Our target was an SCP2 domain-containing protein from bacteria, and the sequence shown may be only one domain of it. SCP2 domains are best known for binding lipids.

Target sequence: MGEVKVRGEDLNGLGWTIKSLIDRNMENPKVWDSIKKIRGSLVVRETGANIAATVFFDKGAIEIQDGAVKKRSAYVAAGFDELAELTSGQVGPIRALLTGKIKAGGNLLKLLKMAKAVIDREEE

The binder was a 92-residue helical miniprotein.

Starting binder: DDEKIIENLYNNPSSVFKYYPKKKKEKITKEEIKKLIKALAEFLSKYSKKAEKIIDKLKENLEEIINSKKENTYLLVLFEISKAISQFKKEN

Structures and outcomes alike were computed: predicted interface scores, not measured affinities, decided which variant ranked higher, and whether any of these designs really binds is unknown.

The site was built mostly from two helical stretches of the target. The first ran from G13 to E27, with W16, T17, S20 and L21 offering surface to pack on and D23, R24 and E27 adding charge. The second ran from F80 to S88, with F80 exposed and D81 and E85 making it acidic. Beside them lay a strand and loop with E46, G48, A49 and I51.

The starting binder met this surface with three segments. On its helix 2, P13 packed on target F80, S14 hydrogen-bonded to target E46, and F17 sat among target L14, E46, I51 and F80. Its loop around E71 and N72 lay against target W16. Its helix 5 ran from L75, near target W16, through F79, on target T17 and F80, to K90, which formed a salt bridge with target E85.

Each variant below was compared with the best design so far, beginning with this one.

## Trial 1: S14T/E71M/F79M/K83R

This variant was a much poorer predicted binder, so the starting design remained the best. Binder S14 had hydrogen-bonded to target E46, E71 had touched W16, F79 had packed on T17 and F80, and K83 had packed on A84. With the four changes, the model no longer placed the binder with confidence, so no new contacts can be read. Losing the aromatic ring at 79 may have hurt, but the changes were not separated.

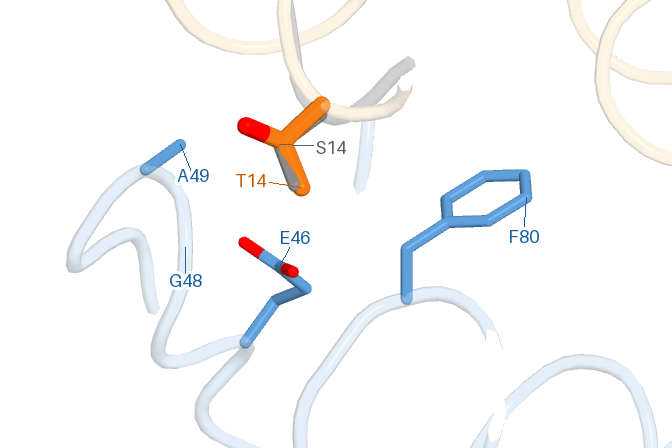
S14T, with the old side chain in gray, the new one in orange and target E46, G48, A49 and F80 in blue; the variant is laid onto the earlier design's pose. Dashes in these pictures mark polar contacts in a single prediction; a bond that most other predictions lack is treated as absent in the text.

## Trial 2: S14L/F17Y/N72M/S82V

Predicted binding was much reduced, and the best design so far was kept. Binder F17 had packed on target L14, E46, I51 and F80, S14 had bonded to E46, N72 had rested on W16, and S82 on F80. The variant gave no trustworthy arrangement at the interface. One possible reason is F17Y, which brought a polar hydroxyl into a largely apolar pocket, though any of the four could have contributed.

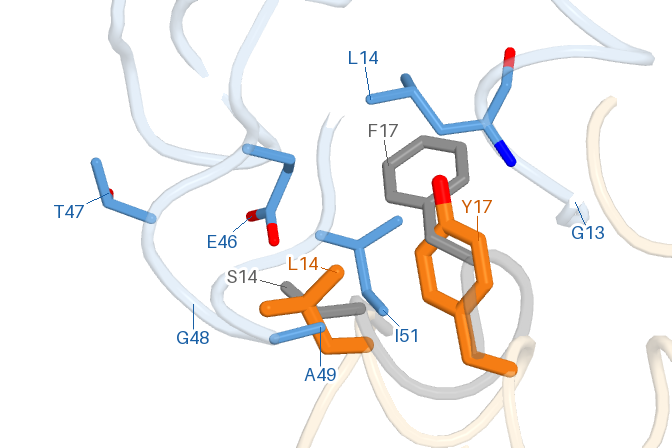
F17Y and S14L, laid onto the earlier design's pose, with target G13, L14, E46, T47, G48, A49 and I51.

## Trial 3: K70I/L75Y/F79Y/S82A

Predicted binding was improved, and this variant became the best design so far. Lysine at binder 70 had made only marginal contact; I70 packed on target S20, D23 and R24, and its backbone hydrogen-bonded to E27. Y75 kept L75's packing on G13 and W16. Y79 kept the packing on T17 and F80 and added hydrogen bonds to T87 and the backbone of A84. A82 still packed on F80. K70I also took a positive charge away from R24, which may have helped, but the four changes share the credit.

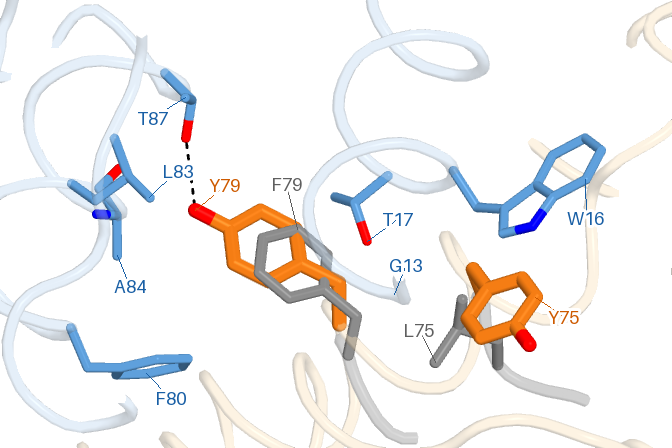
F79Y and L75Y, with target G13, W16, T17, F80, L83, A84 and T87.

## Trial 4: Y20L/S86Y

This pair was a better predicted binder again, and it was carried forward. Binder Y20 had packed on target L11 and N12, whereas L20 had no steady contact. At 86, the serine had packed on F80 and hydrogen-bonded to D81; the tyrosine packed on D81 and E85 and hydrogen-bonded to E85. The larger side chain, still carrying a hydroxyl, probably suited this acidic edge, although Y20L was never tested alone.

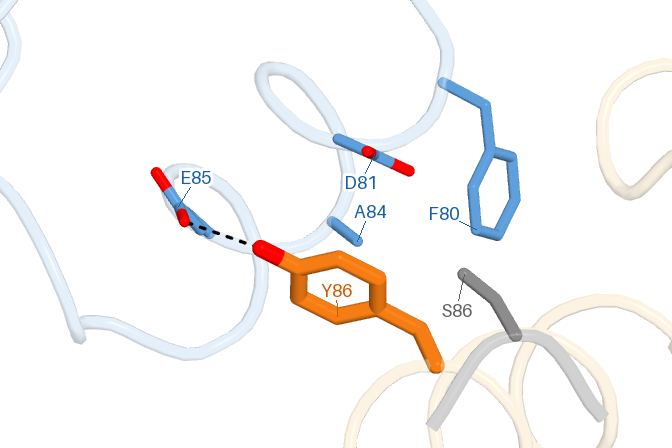
S86Y, with target F80, D81, A84 and E85.

## Trial 5: N61D/Y75L/Y79F/K83L

Predicted binding was about unchanged, so the best design so far stayed in place. L75 still packed on target W16, and L83 still packed on A84. F79 kept all of Y79's packing, on T17, L21, F80 and T87, but lost its hydrogen bonds to T87 and the backbone of L83. Binder K90 also lost its salt bridge with E85, and D61 lost N61's slight contact with R121. The preserved apolar packing may have made up for the lost polar contacts.

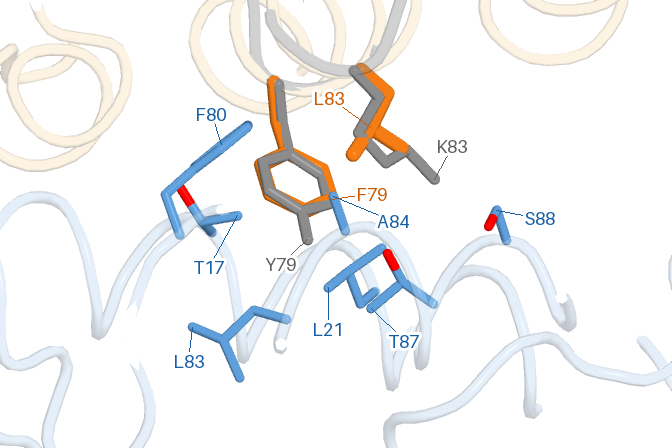
Y79F and K83L, with target T17, L21, F80, L83, A84, T87 and S88.

## Trial 6: S14L/E64L/I65F/K83M

This was a much poorer predicted binder, and nothing was carried forward. Binder S14 had hydrogen-bonded to target E46 and packed on G48 and A49. E64 had sat near E122, a residue of like charge, I65 had only brushed R24, and K83 had packed on A84. The variant's interface could not be modelled with confidence. Leucine at 14 cannot offer the serine's hydroxyl to E46, a plausible contribution to the loss, but not an isolated one.

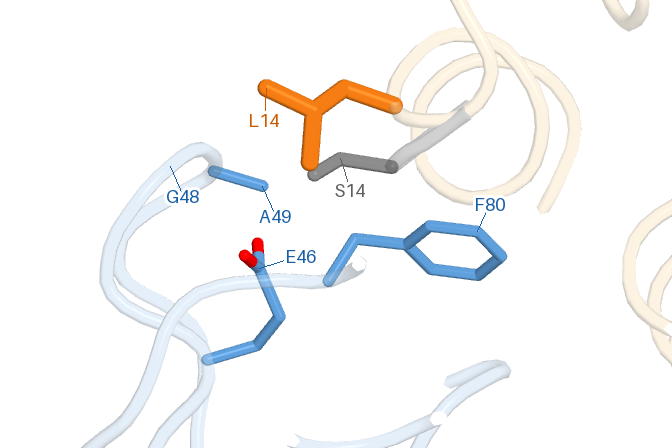
S14L, with target E46, G48, A49 and F80.

## Trial 7: Y86T/K90R

Predicted binding was reduced, and the best design so far held. Binder Y86 had packed on target D81 and E85 and hydrogen-bonded to E85; T86 made only fleeting contact with F80 and D81. K90 had formed a salt bridge with E85 and a hydrogen bond to Q90, while R90 hardly met either. Binder Q87 also lost its hydrogen bond to Q90. Threonine keeps a hydroxyl but is much smaller than tyrosine, which may explain part of the drop.

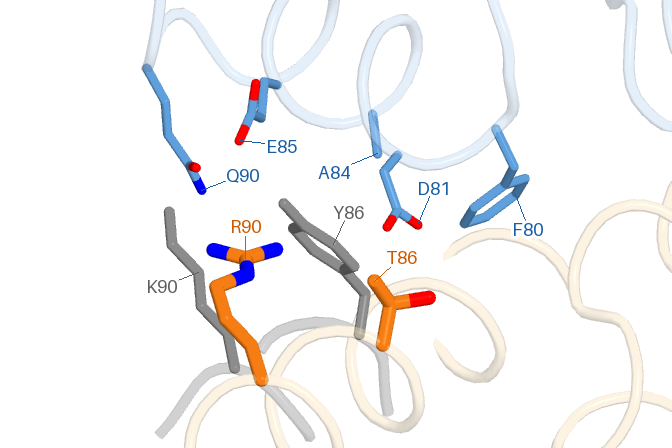
Y86T and K90R, with target F80, D81, A84, E85 and Q90.

## Trial 8: F17L/E64F

Predicted binding was much reduced, so this variant was set aside. Binder F17 had packed on target G13, L14, T17, E46, I51 and F80, the broadest set of contacts in the interface. E64 had sat close to E122, of like charge. No reliable pose came back for the variant. Leucine is apolar but lacks the ring, so it may have filled the pocket less well; E64F could also have mattered.

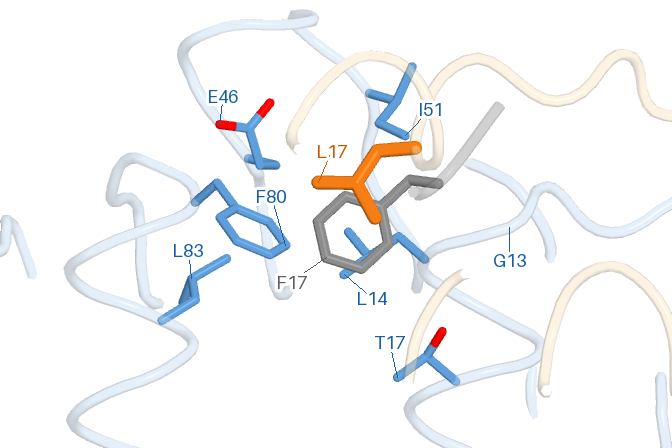
F17L, with target G13, L14, T17, E46, I51, F80 and L83.

## Trial 9: F17I/S68N/E71R/L76R

This variant was a much poorer predicted binder, and the best design so far stood. Binder F17 had filled the same pocket, and L76 had packed on target S20, L21 and R24. S68 had barely met E27, and E71 had lain near E3, of like charge. The variant's placement was too uncertain to interpret. L76R set a positive charge where leucine had packed against R24, so repulsion is one likely factor among four changes.

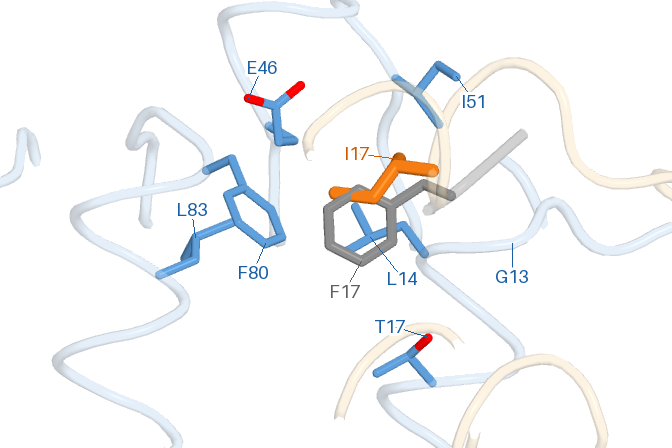
F17I, with target G13, L14, T17, E46, I51, F80 and L83.

## Trial 10: S14P/F17H/S68W/L76H

Predicted binding was again much reduced, with no change to the best design so far. The losses put at risk were binder S14's hydrogen bond to target E46, F17's packing on L14, I51 and F80, and L76's packing on S20, L21 and R24; S68 had made little contact. The model could not settle the new interface. Histidine is more polar than phenylalanine or leucine, which may have suited neither apolar position.

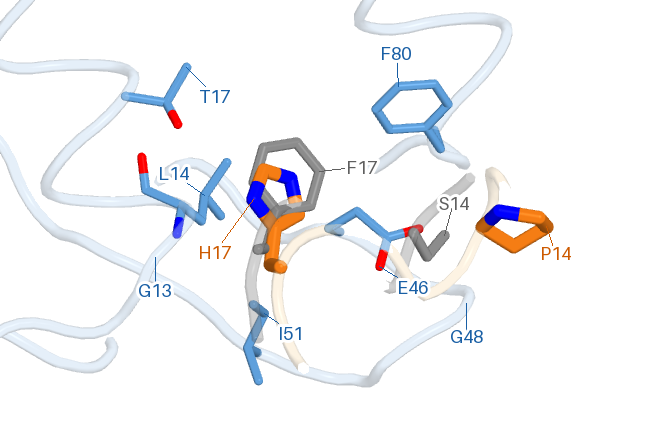
F17H and S14P, with target G13, L14, T17, E46, G48, I51 and F80.

## Trial 11: P13M/E71G/Y86K/K90W

This was a much poorer predicted binder, and it was not kept. Binder P13 had packed on target F80, Y86 had packed on D81 and E85, and K90 had paired with E85. E71 had only sat near E3. The new complex was not predicted confidently. K90W removed the positive charge facing E85, a possible cause, but three other changes came with it.

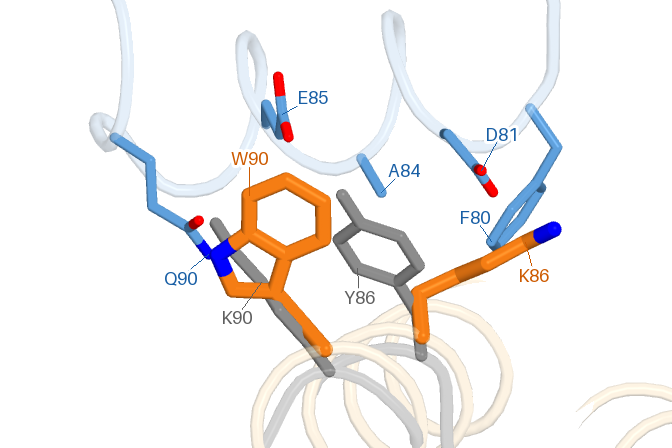
Y86K and K90W, laid onto the earlier design's pose, with target F80, D81, A84, E85 and Q90.

## Trial 12: Y75D/A82N

Predicted binding was much reduced, and the best design so far remained. Here the new contacts could be read. Binder Y75 had packed on target W16; D75 packed on T17 instead and hydrogen-bonded to S20. N82 still packed on F80, as A82 had. Elsewhere, F17 lost its backbone-to-backbone hydrogen bond with G13. A small charged side chain is a poor stand-in for an aromatic one beside tryptophan, the likelier reason given that the contact at 82 survived.

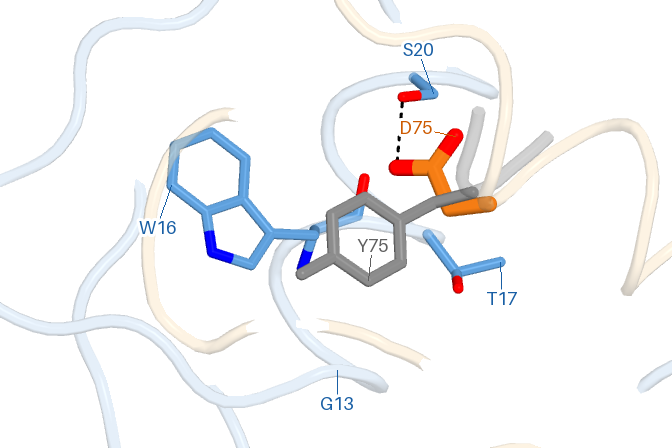
Y75D, with target G13, W16, T17 and S20.

## Trial 13: P13L/I70Y/E80D/K83Q

This variant was a much poorer predicted binder, so the best design so far did not change. Binder P13 had packed on target F80, I70 on D23 and R24, and K83 on A84, while E80 had formed a salt bridge with R24. None of the replacements could be placed dependably. E80D kept the charge on a shorter side chain, which may have weakened the pairing with R24, but the contacts cannot single it out.

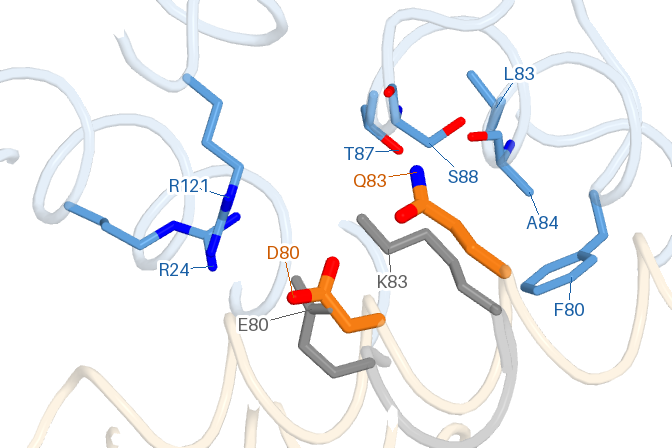
K83Q and E80D, laid onto the earlier design's pose, with target R24, F80, L83, A84, T87, S88 and R121.

## Trial 14: V16Y/I65W/E71L/Y79S

Predicted binding was much reduced, and the variant was dropped. Binder V16 had packed on target F80. Y79 had packed on T17, L21, F80 and T87, with hydrogen bonds to T87 and the backbone of L83. I65 had only grazed R24, and E71 had sat near E3. The new pose was unreliable. Serine at 79 has no ring to cover those residues, a probable contributor alongside three untested partners.

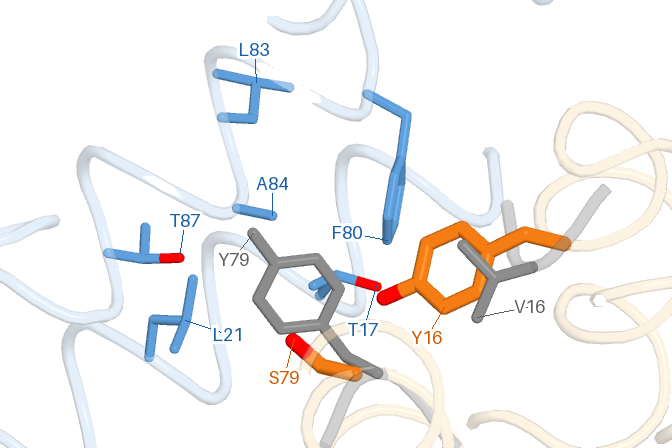
Y79S and V16Y, laid onto the earlier design's pose, with target T17, L21, F80, L83, A84 and T87.

## Trial 15: P13F/S68L

This pair was a much poorer predicted binder, leaving the best design so far in place. Binder P13 had packed on target F80, and S68 had scarcely touched E27. The variant's interface was not predicted with confidence. Phenylalanine is much bulkier than proline and may not have fitted, but the old contacts alone do not explain so large a drop.

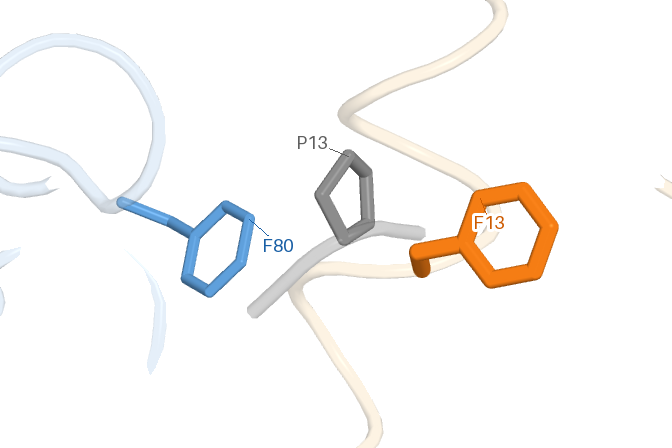
P13F, with target F80.

## Trial 16: K69E/I70V

Predicted binding was reduced, and the best design so far was retained. The backbone of binder residue 69 still hydrogen-bonded to target E27. V70 packed on S20, D23 and R24, but the backbone hydrogen bond from 70 to E27 was gone, as was the one from binder N72 to S20. K69E also placed a negative charge near E27, so repulsion may have contributed.

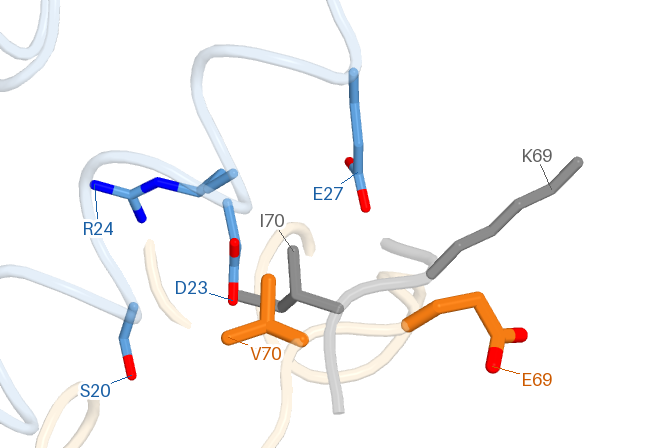
I70V and K69E, with target S20, D23, R24 and E27.

## Trial 17: Y75F/Y79L

This was a much poorer predicted binder, and the best design so far was unchanged. F75 packed on target G13 and W16, so that contact survived. L79 packed only on L21, giving up T17, F80 and T87 along with both hydrogen bonds. The salt bridge between binder E80 and target R24 also disappeared. The missing ring at 79 is the likelier reason, though the two changes were made together.

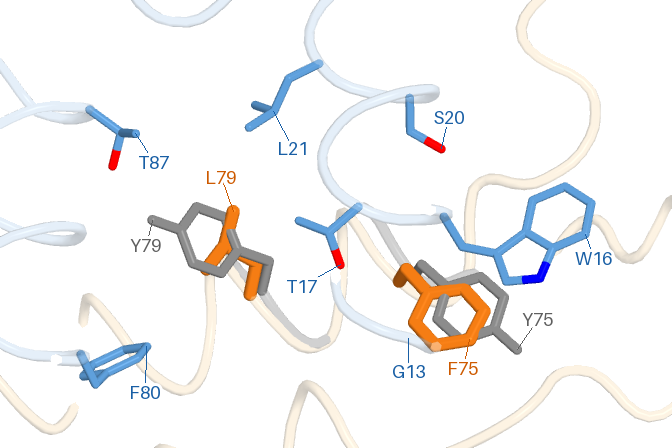
Y79L and Y75F, with target G13, W16, T17, S20, L21, F80 and T87.

## Trial 18: N61E/Y75I/L76Q/K83R

Predicted binding was reduced, despite several new contacts. E61 formed a salt bridge with target R24, and R83 packed on A84, T87 and S88 and hydrogen-bonded to T87. I75 still packed on W16. Q76, however, kept only S20, where L76 had also packed on L21 and R24. Binder K69 and N72 lost their backbone hydrogen bonds to E27 and S20. A polar side chain at 76 probably suited L21 poorly, but no single change was isolated.

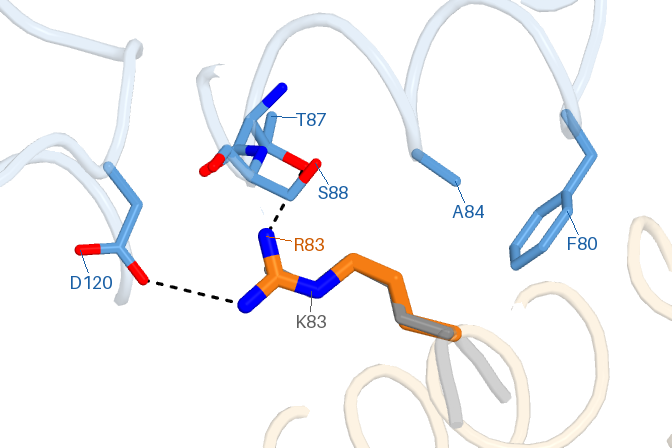
K83R, with target F80, A84, T87, S88 and D120.

## The final design

The best design overall was the variant from trial 4, which combined Y20L, K70I, L75Y, F79Y, S82A and S86Y. It was a much better predicted binder than the starting design, with a confidently modelled interface.

Final binder: DDEKIIENLYNNPSSVFKYLPKKKKEKITKEEIKKLIKALAEFLSKYSKKAEKIIDKLKENLEEIINSKIENTYYLVLYEIAKAIYQFKKEN

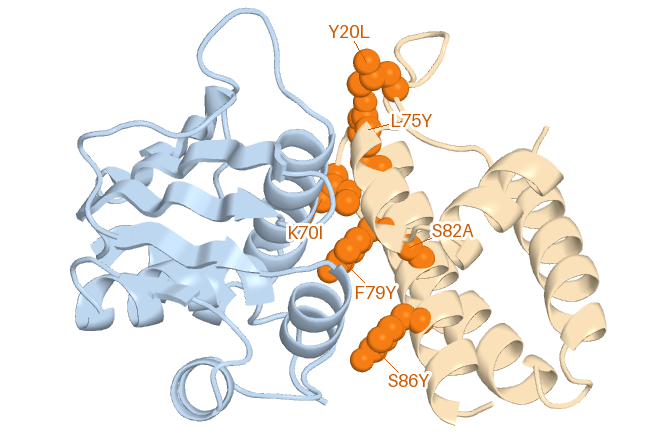
The whole final complex, with the target in pale blue, the binder in pale orange and the side chains that differ from the start as orange spheres.

## What this target wants from a binder

The predictions favored an aromatic residue at binder 79, lying over target T17, L21, F80 and T87. Tyrosine and phenylalanine both served there, while every variant with methionine, serine or leucine fell sharply. They also favored phenylalanine at 17, in the pocket around L14, I51 and F80; variants with tyrosine, leucine, isoleucine or histidine all did much worse, always alongside other changes.

Beside target W16, position 75 called for a sizeable uncharged side chain. Tyrosine and leucine both appeared in strong designs, and aspartate looked like a poor choice. Leucine at 76 and isoleucine at 70 were the best residues tried along S20 to R24, and polar or charged replacements at 76 are best avoided.

At the edges, the predictions favored serine at 14 near E46, proline at 13 against F80, and tyrosine at 86 with lysine at 90 near the acidic D81 and E85. Position 83 was looser, since leucine there appeared in a variant that held level.

Most changes were tested in groups, so these are preferences rather than proofs. The safest reading is to keep the apolar and aromatic core intact, match charges at its rim, and not expect extra polar contacts to repay a loss in that core.